# Mutating a minibinder against an FMN-binding protein

The target is an FMN-binding protein from Microbacteriaceae.

Target sequence: MITPPGSPSGPATGYRDGTYTAIGWYGSLPSHHDVTLTIEDDTVTAVEITTPAEDETSLGYQQRFAAALPQAIVGRNIDELAVDRLAGSSGCSEGFMNALAKIKDDAAS

Starting binder sequence: SSEKEKKEIESLMKQINKEMEKLLGIKFEPHSTRKEQIEEAFAKNPNISKENIRKVIAFLEKLLEKARKLEYVRKNIEFLISFLKKVLAER

Modelled complex:
């Protein structure tokens, strides 16, 4: 379905509404997050992210990242997300963006 | 299964890390990206042995066959090989 210019009320374009889960691997141990996003009208309406690290240092970074993530992305267009060093972690941010790429691929199909 | 794949990813990444530390003296930390850490390590130590770099490349090329279907590991190996070959060409 093609939406006319200047008519935002048409059918959704880009991503199917729904809830999606993907694993985002990152770093050297390596580390990972399981990320669950809810998408409505190309907008992130909810996020859940796991903190599965077993070593104290990695877990601390994951917990701080997980605490900061909803405020950074909920309410935003999924194509405008650019998480790069949130909560001081480029590693966790990479993990999230890797999971996001998989979610976008799943939701677009 | 997903758990089997996770353990295989972890095992292969640990093998890579062990070889990088042994031959290049690079010890990875958990909070930043691998790309950042590799770039920083070579900036701090421009005298890392060309012979050891070549040994790591050979190790990675062999490991790549095991990692072919494991996207995260494969992409990391490909990045490392490309980076290390560029270092050899520039020195």
């Amino acid at each position: 379905m093609i939406t006319p210019p200047g008519s935002p009320s048409g059918p959704a374009t880009g991503y199917r509404d729904g809830t999606y889960t993907a694993i985002g691997w990152y770093g050297s141990l390596p580390s990972h997050h399981d990320v669950t996003l809810t998408i409505e009208d190309d907008t992130v309406t909810a996020v859940e992210i796991t903190t599965p690290a077993e070593d104290e240092t990695s877990l601390g970074y994951q917990q701080r990242f997980a605490a900061a993530l909803p405020q950074a992305i909920v309410g935003r267009n999924i194509d405008e997300l650019a998480v790069d060093r949130l909560a001081g972690s480029s590693g966790c941010s990479e993990g999230f963006m890797n999971a996001l790429a998989k979610i976008k691929d799943d939701a677009a199909s | 299964s997903s758990e089997k794949e996770k353990k295989e990813i972890e095992s292969l990444m640990k093998q890579i890390n062990k070889e990088m530390e042994k031959l290049l003296g690079i010890k990875f930390e958990p909070h930043s990206t691998r790309k950042e850490q590799i770039e920083e390590a070579f900036a701090k130590n421009p005298n890392i042995s060309k012979e050891n770099i070549r040994k790591v490349i050979a190790f990675l090329e062999k490991l790549l066959e095991k990692a072919r279907k494991l996207e995260y590991v494969r992409k990391n190996i490909e990045f490392l090989i490309s980076f290390l070959k560029k270092v050899l060409a520039e020195r």

Every structure and binding effect described here is a computational prediction, not a measurement.

## E36Q and Y72K

The binder's E36 forms a salt bridge with target R85 and a hydrogen bond with S90. Its Y72 lies against target W25 and Y26 and hydrogen-bonds to the backbone of Y26 and G27. What happens with E36Q and Y72K?

The pair is predicted to weaken binding severely. No reliable bound arrangement emerges, perhaps because two contact patches change at once.

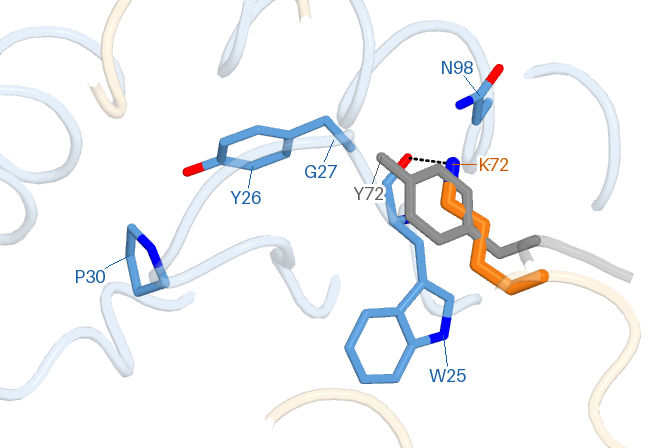
Y72K near target W25, Y26 and G27, with the old side chain gray, the new one orange and target residues blue. Dashes in these pictures mark polar contacts in a single prediction; the text goes by what most predictions agree on, which may be fewer bonds.

## H31F and S32Y

In the binder's loop, H31 touches target Y61 and shares a backbone hydrogen bond with G91, while binder S32 only grazes the target. Do H31F and S32Y suit this loop?

They are predicted to impair binding. F31 keeps the Y61 contact without the hydrogen bond, and Y32 finds no lasting partner. The added bulk may shift the loop.

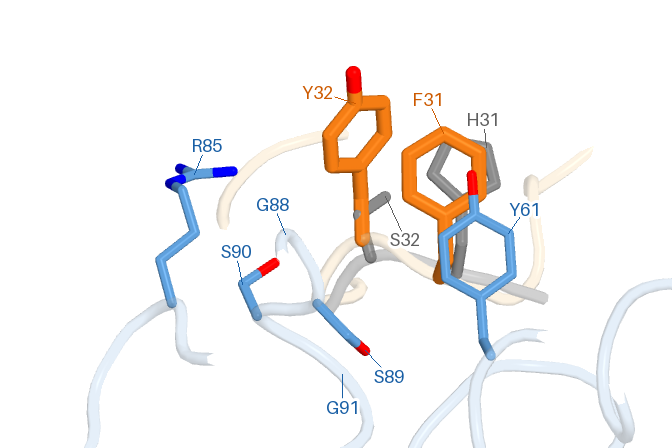
H31F and S32Y near target Y61, S90 and G91.

## S32Q and E36Y

What if S32Q changes that loosely engaged serine while E36Y replaces the glutamate bonded to target R85 and S90?

Predicted binding stays about the same, and the starting design is retained. Q32 brushes target S28, and Y36 makes no stable contact. The contacts don't explain why losing the salt bridge costs so little.

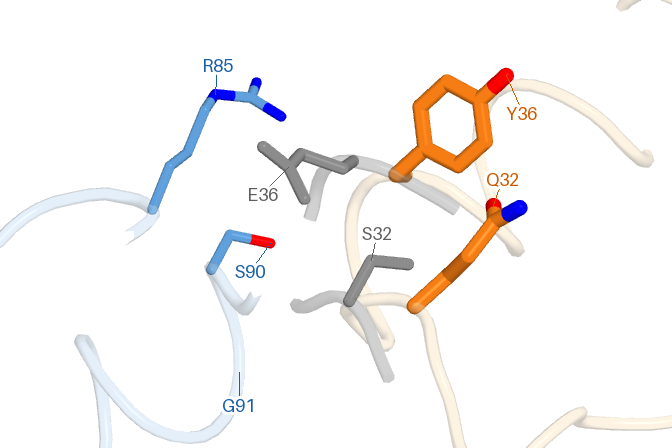
E36Y and S32Q near target R85, S90 and G91.

## N17D and Y72A

N17, in the binder's first helix, hydrogen-bonds to the backbone of target S28. Y72, in its fourth, covers target W25 and Y26. How do N17D and Y72A fare?

The combination is predicted to be harmless, but is not adopted. D17 loses the hydrogen bond, and A72 reaches only W25. New bonds from binder K6 to target D34 and binder R34 to target G27 may compensate.

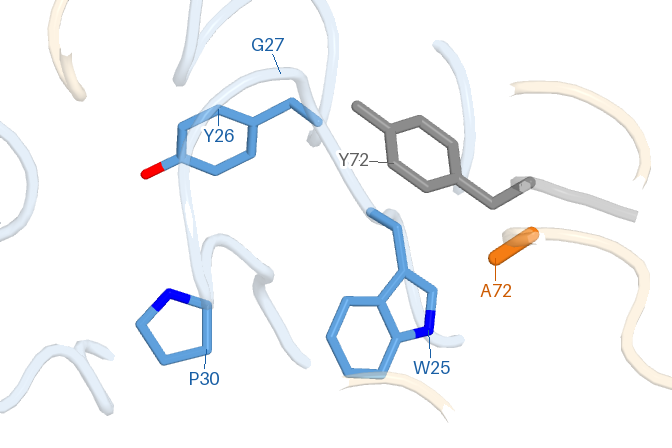
Y72A near target W25, Y26 and G27.

## E10K and E36A

The binder's E10, in the first helix, rests on target W25 and P30. What comes of reversing its charge with E10K while E36A removes the partner of target R85?

This variant is predicted to strengthen binding and becomes the best design so far. K10 touches W25, A36 has no steady partner, and binder K6 gains contact with target I23 and a salt bridge with D34. Shedding two negative charges may suit this acidic target, though neither mutation is tested alone.

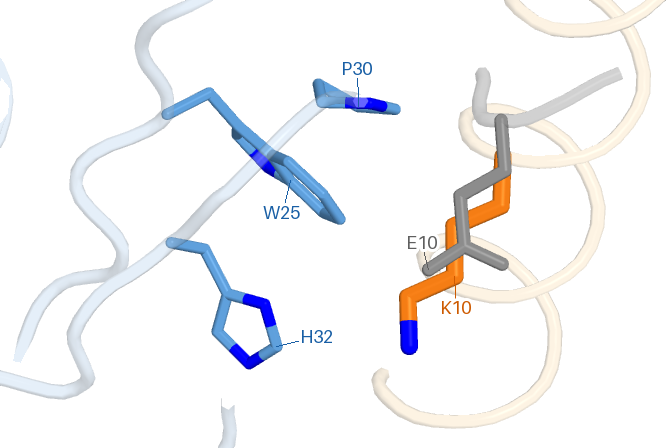
E10K near target W25, P30 and H32.

## N17D

In the new design, binder N17 still bonds to the backbone of target S28. What does N17D do by itself?

Here it is predicted to be harmful. D17 barely reaches S28, plausibly because aspartate cannot donate a hydrogen bond as asparagine does. Since it was tolerated alongside Y72A, the cost seems to depend on the surrounding sequence.

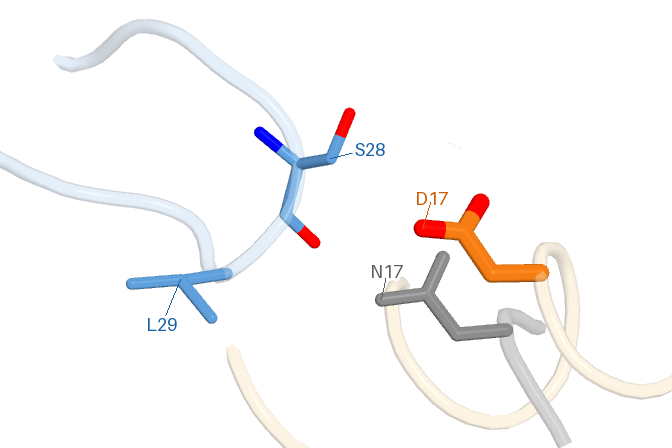
N17D near target S28 and L29.

## A36E and L84F

Neither A36, in the binder's second helix, nor L84, in its fourth, steadily touches the target. Do A36E and L84F make a difference?

Together they are predicted to improve binding, and both are carried forward. E36 recovers its bonds to target R85 and S90, and binder T33 settles against target S90 and E94. The restored salt bridge is a plausible reason, although F84, still off the interface, could contribute indirectly.

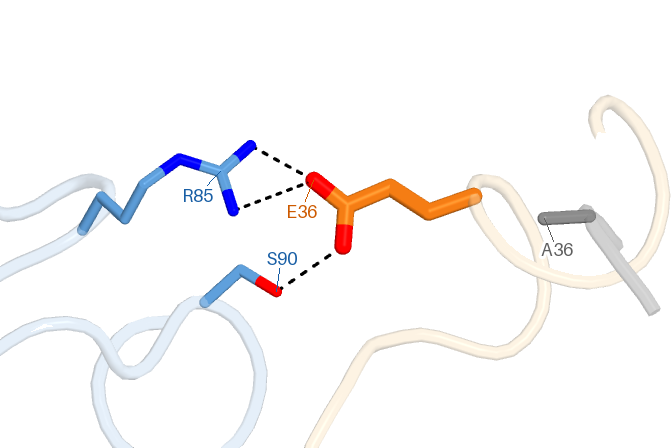
A36E near target R85 and S90.

## N17I and Q37K

Binder N17 hydrogen-bonds to target S28, which binder Q37 only skims. What follows from N17I and Q37K?

The variant is predicted to weaken binding greatly. Isoleucine's side chain cannot make the hydrogen bond, and K37 has no lasting contact. Binder F28 and H31 also let go of target S28 and Y61, suggesting that the disturbance spreads to the loop.

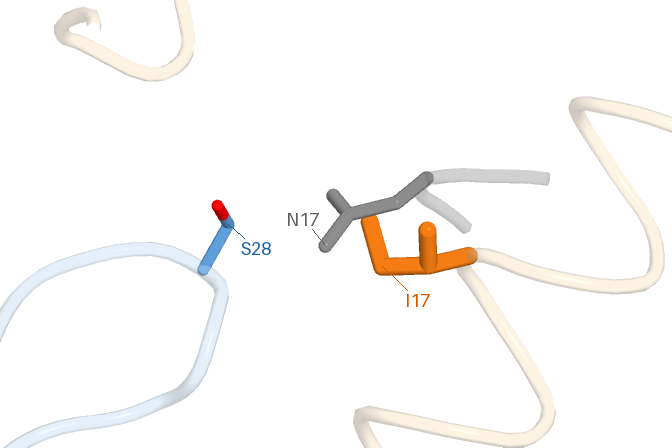
N17I beside target S28.

## K6E and K10Q

The binder's K6 and K10 both lean on target W25. Can K6E and K10Q do the same job?

The swap is predicted to impair binding. E6 still meets W25, but Q10 only grazes that patch. Looser packing and a more negative helix facing an acidic target could both matter.

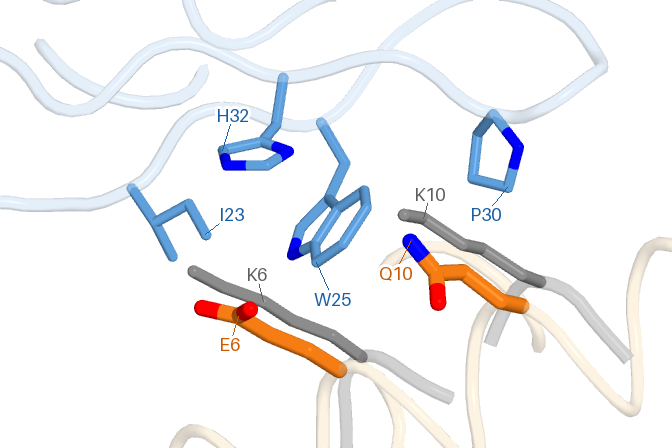
K6E and K10Q near target I23, W25 and P30.

## N17H and F28W

Target S28 takes a hydrogen bond from binder N17 and also touches binder F28. How does it receive the larger side chains of N17H and F28W?

These mutations are predicted to be very harmful. Yet H17 keeps the hydrogen bond and W28 still touches S28. Binder K10 and T33 lose contact with target W25 and E94, so crowding may displace the binder, though the contacts hardly explain so large an effect.

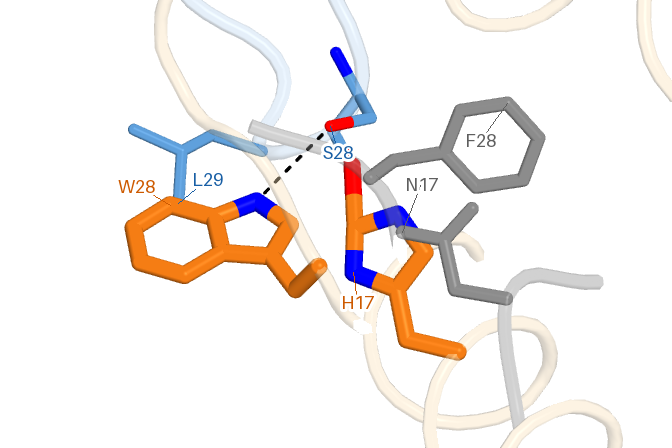
N17H and F28W near target S28 and L29.

## E36D

Binder E36 reaches target R85 and S90. What if E36D keeps the charge but shortens the side chain by one carbon?

The shorter acid is predicted to weaken binding. D36 holds neither partner, which suggests that a negative charge here pays off only if it can reach them.

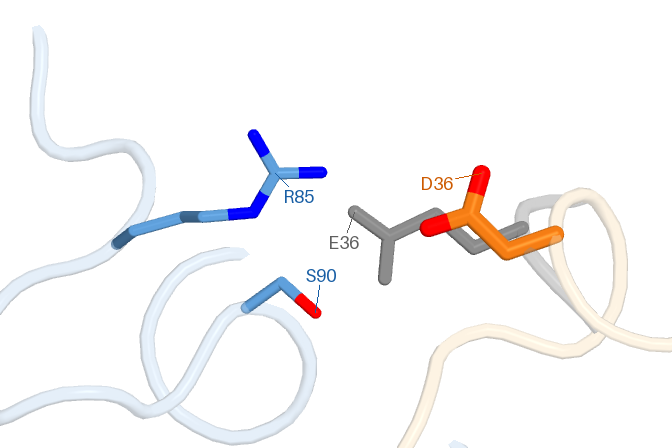
E36D near target R85 and S90.

## F28S and Q37K

The binder's F28 sits against target S28, with binder Q37 at the fringe. What is the effect of F28S and Q37K?

Binding is predicted to be essentially unchanged, and neither mutation is kept. The binder's new serine hydrogen-bonds to target S28, perhaps making up for the lost ring, while K37 stays unengaged. This also points to N17I as the likelier problem in the earlier pairing with Q37K.

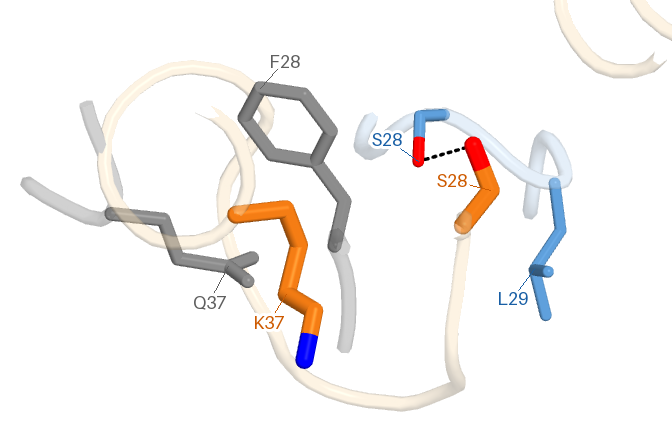
F28S and Q37K near the target's S28 and L29.

## R34L and E36M

In the binder's second helix, R34 touches target S28 and E36 bonds to target R85 and S90. How do the hydrophobic replacements R34L and E36M compare?

They are predicted to be harmful. Both new side chains make only glancing contact with those partners, and may be poor matches for such a polar surface.

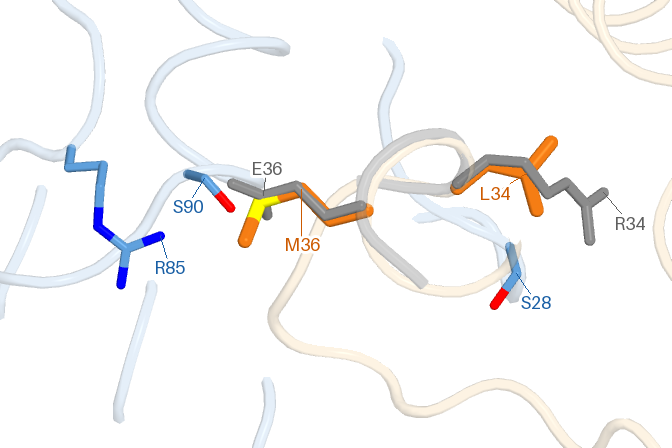
E36M and R34L near target S28, R85 and S90.

## K10V and P30L

Binder K10 contacts target W25, and the binder's loop residue P30 nestles against target L29 and T57. What do K10V and P30L bring?

The pair is predicted to impair binding. V10 moves to the target's own P30, while L30 keeps both of proline's contacts. Losing lysine's charge or proline's rigidity could be responsible.

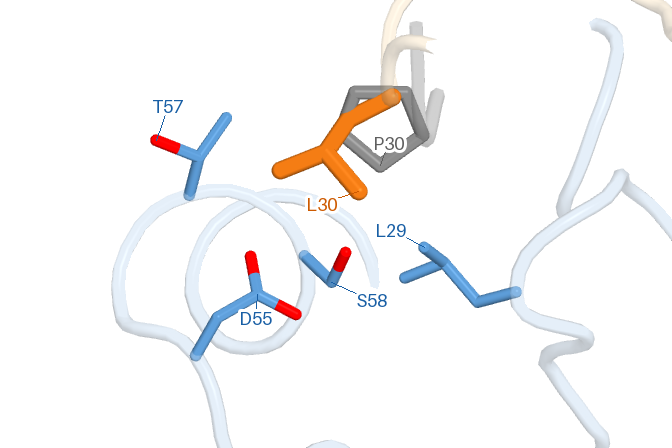
P30L near target L29, T57 and S58.

## K6S and P30Q

With binder K6 on target W25 and binder P30 on target L29 and T57, how does the polar pair K6S and P30Q perform?

It is predicted to weaken binding. S6 still touches W25, but Q30 retains only L29. A looser loop is one possible cause, and the lost positive charge is another.

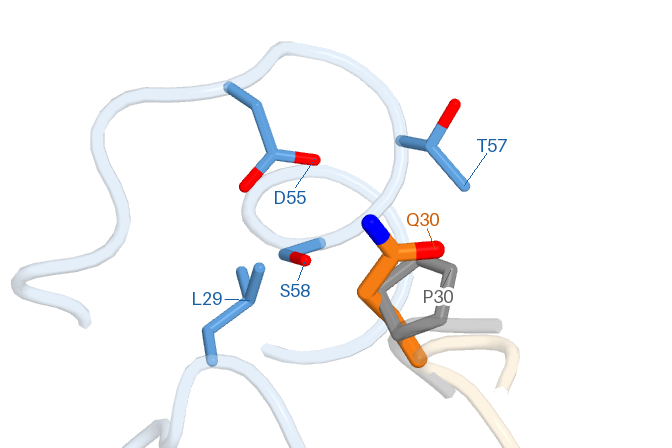
P30Q near target L29, T57 and S58.

## R34Y

Binder R34 rests against target S28. What happens when R34Y puts an aromatic ring there?

The mutation is predicted to be helpful, and it joins the best design so far. Y34 covers both G27 and S28 of the target. Glycine leaves its backbone exposed, probably offering a good surface for a flat ring.

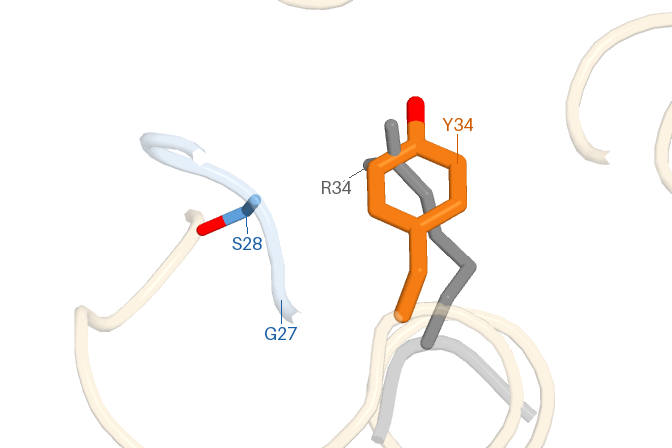
R34Y near target G27 and S28.

## N17L and E36H

Binder N17 bonds to the backbone of target S28, and binder E36 to target R85 and S90. Can N17L and E36H stand in?

This variant is predicted to impair binding sharply. L17 touches S28 without a hydrogen bond, H36 has no stable partner, and the binder's loop loses several contacts. Removing two polar anchors together is the likely cause.

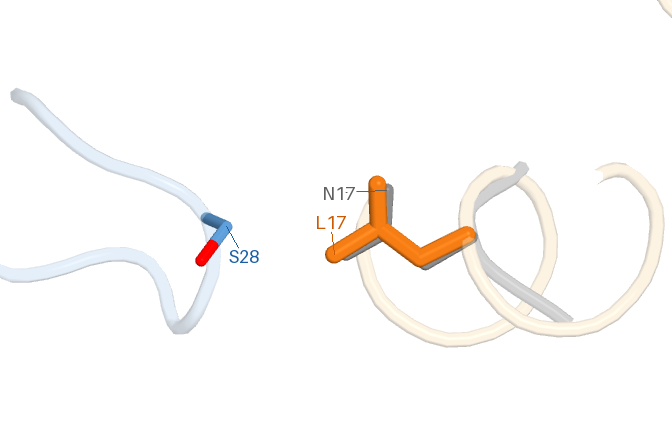
N17L beside target S28.

## P30E and Y72W

Binder P30 now touches target L29 and T57, and its backbone bonds to S58. Binder Y72 lies on target W25, Y26 and P30 and bonds to the G27 backbone. Where do P30E and Y72W lead?

They are predicted to be strongly harmful. E30 keeps only L29, and W72 preserves the packing but not the hydrogen bond. Those losses may explain the result, along with placing an acid near target D55.

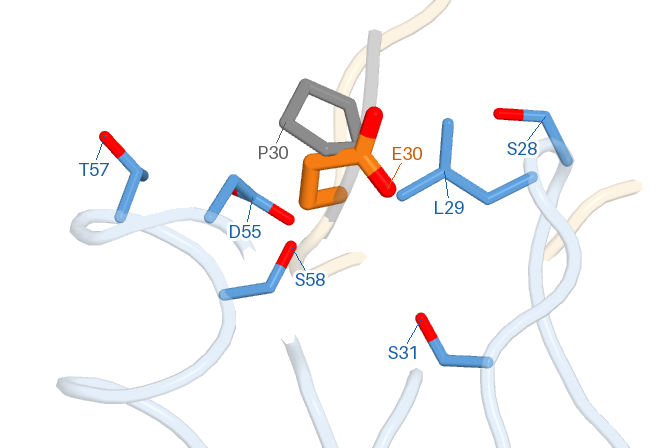
P30E near target L29, D55, T57 and S58.

## The final design

The overall best design carries E10K, R34Y and L84F, with glutamate restored at position 36. It is predicted to bind far better than the starting design.

Final sequence: SSEKEKKEIKSLMKQINKEMEKLLGIKFEPHSTYKEQIEEAFAKNPNISKENIRKVIAFLEKLLEKARKLEYVRKNIEFLISFFKKVLAER

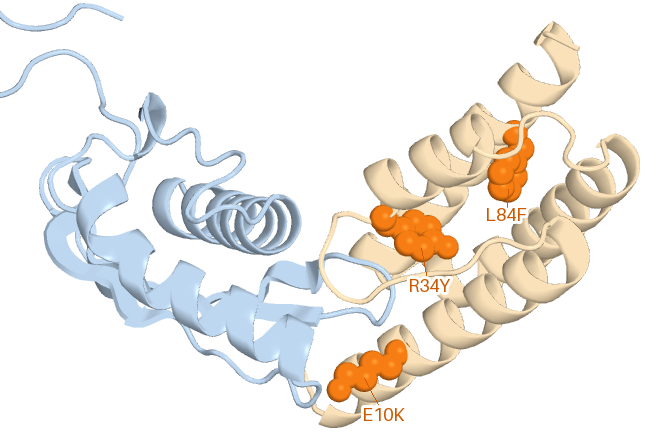
The final complex, with the target pale blue, the binder pale orange and side chains that differ from the start as orange spheres.

## What this target wants from a binder

The predictions favor a binder that surrounds the target's stretch from W25 to P30. Tyrosine at binder position 34, lying over target G27 and S28, is the only improvement traced to a single mutation. Asparagine is preferred at position 17, where it bonds to the target backbone. Along the same helix, binder K6, I9, K10 and M13 cover target W25 and P30, and variants that give up either lysine fare worse.

The models also favor keeping binder P30 and H31 against target L29, T57 and Y61. Glutamate at position 36 reaches target R85 and S90 where aspartate cannot, although some variants manage without that salt bridge. Tyrosine at 72 supplies both packing and a hydrogen bond, yet alanine there is tolerated in one pairing, as is serine at binder position 28.

The predictions argue against hydrophobic or bulkier residues at 17, replacing proline at 30, aspartate at 36, and lysine or tryptophan at 72. Apart from the aspartate, these warnings come from paired mutations, so each residue's share of the effect remains uncertain.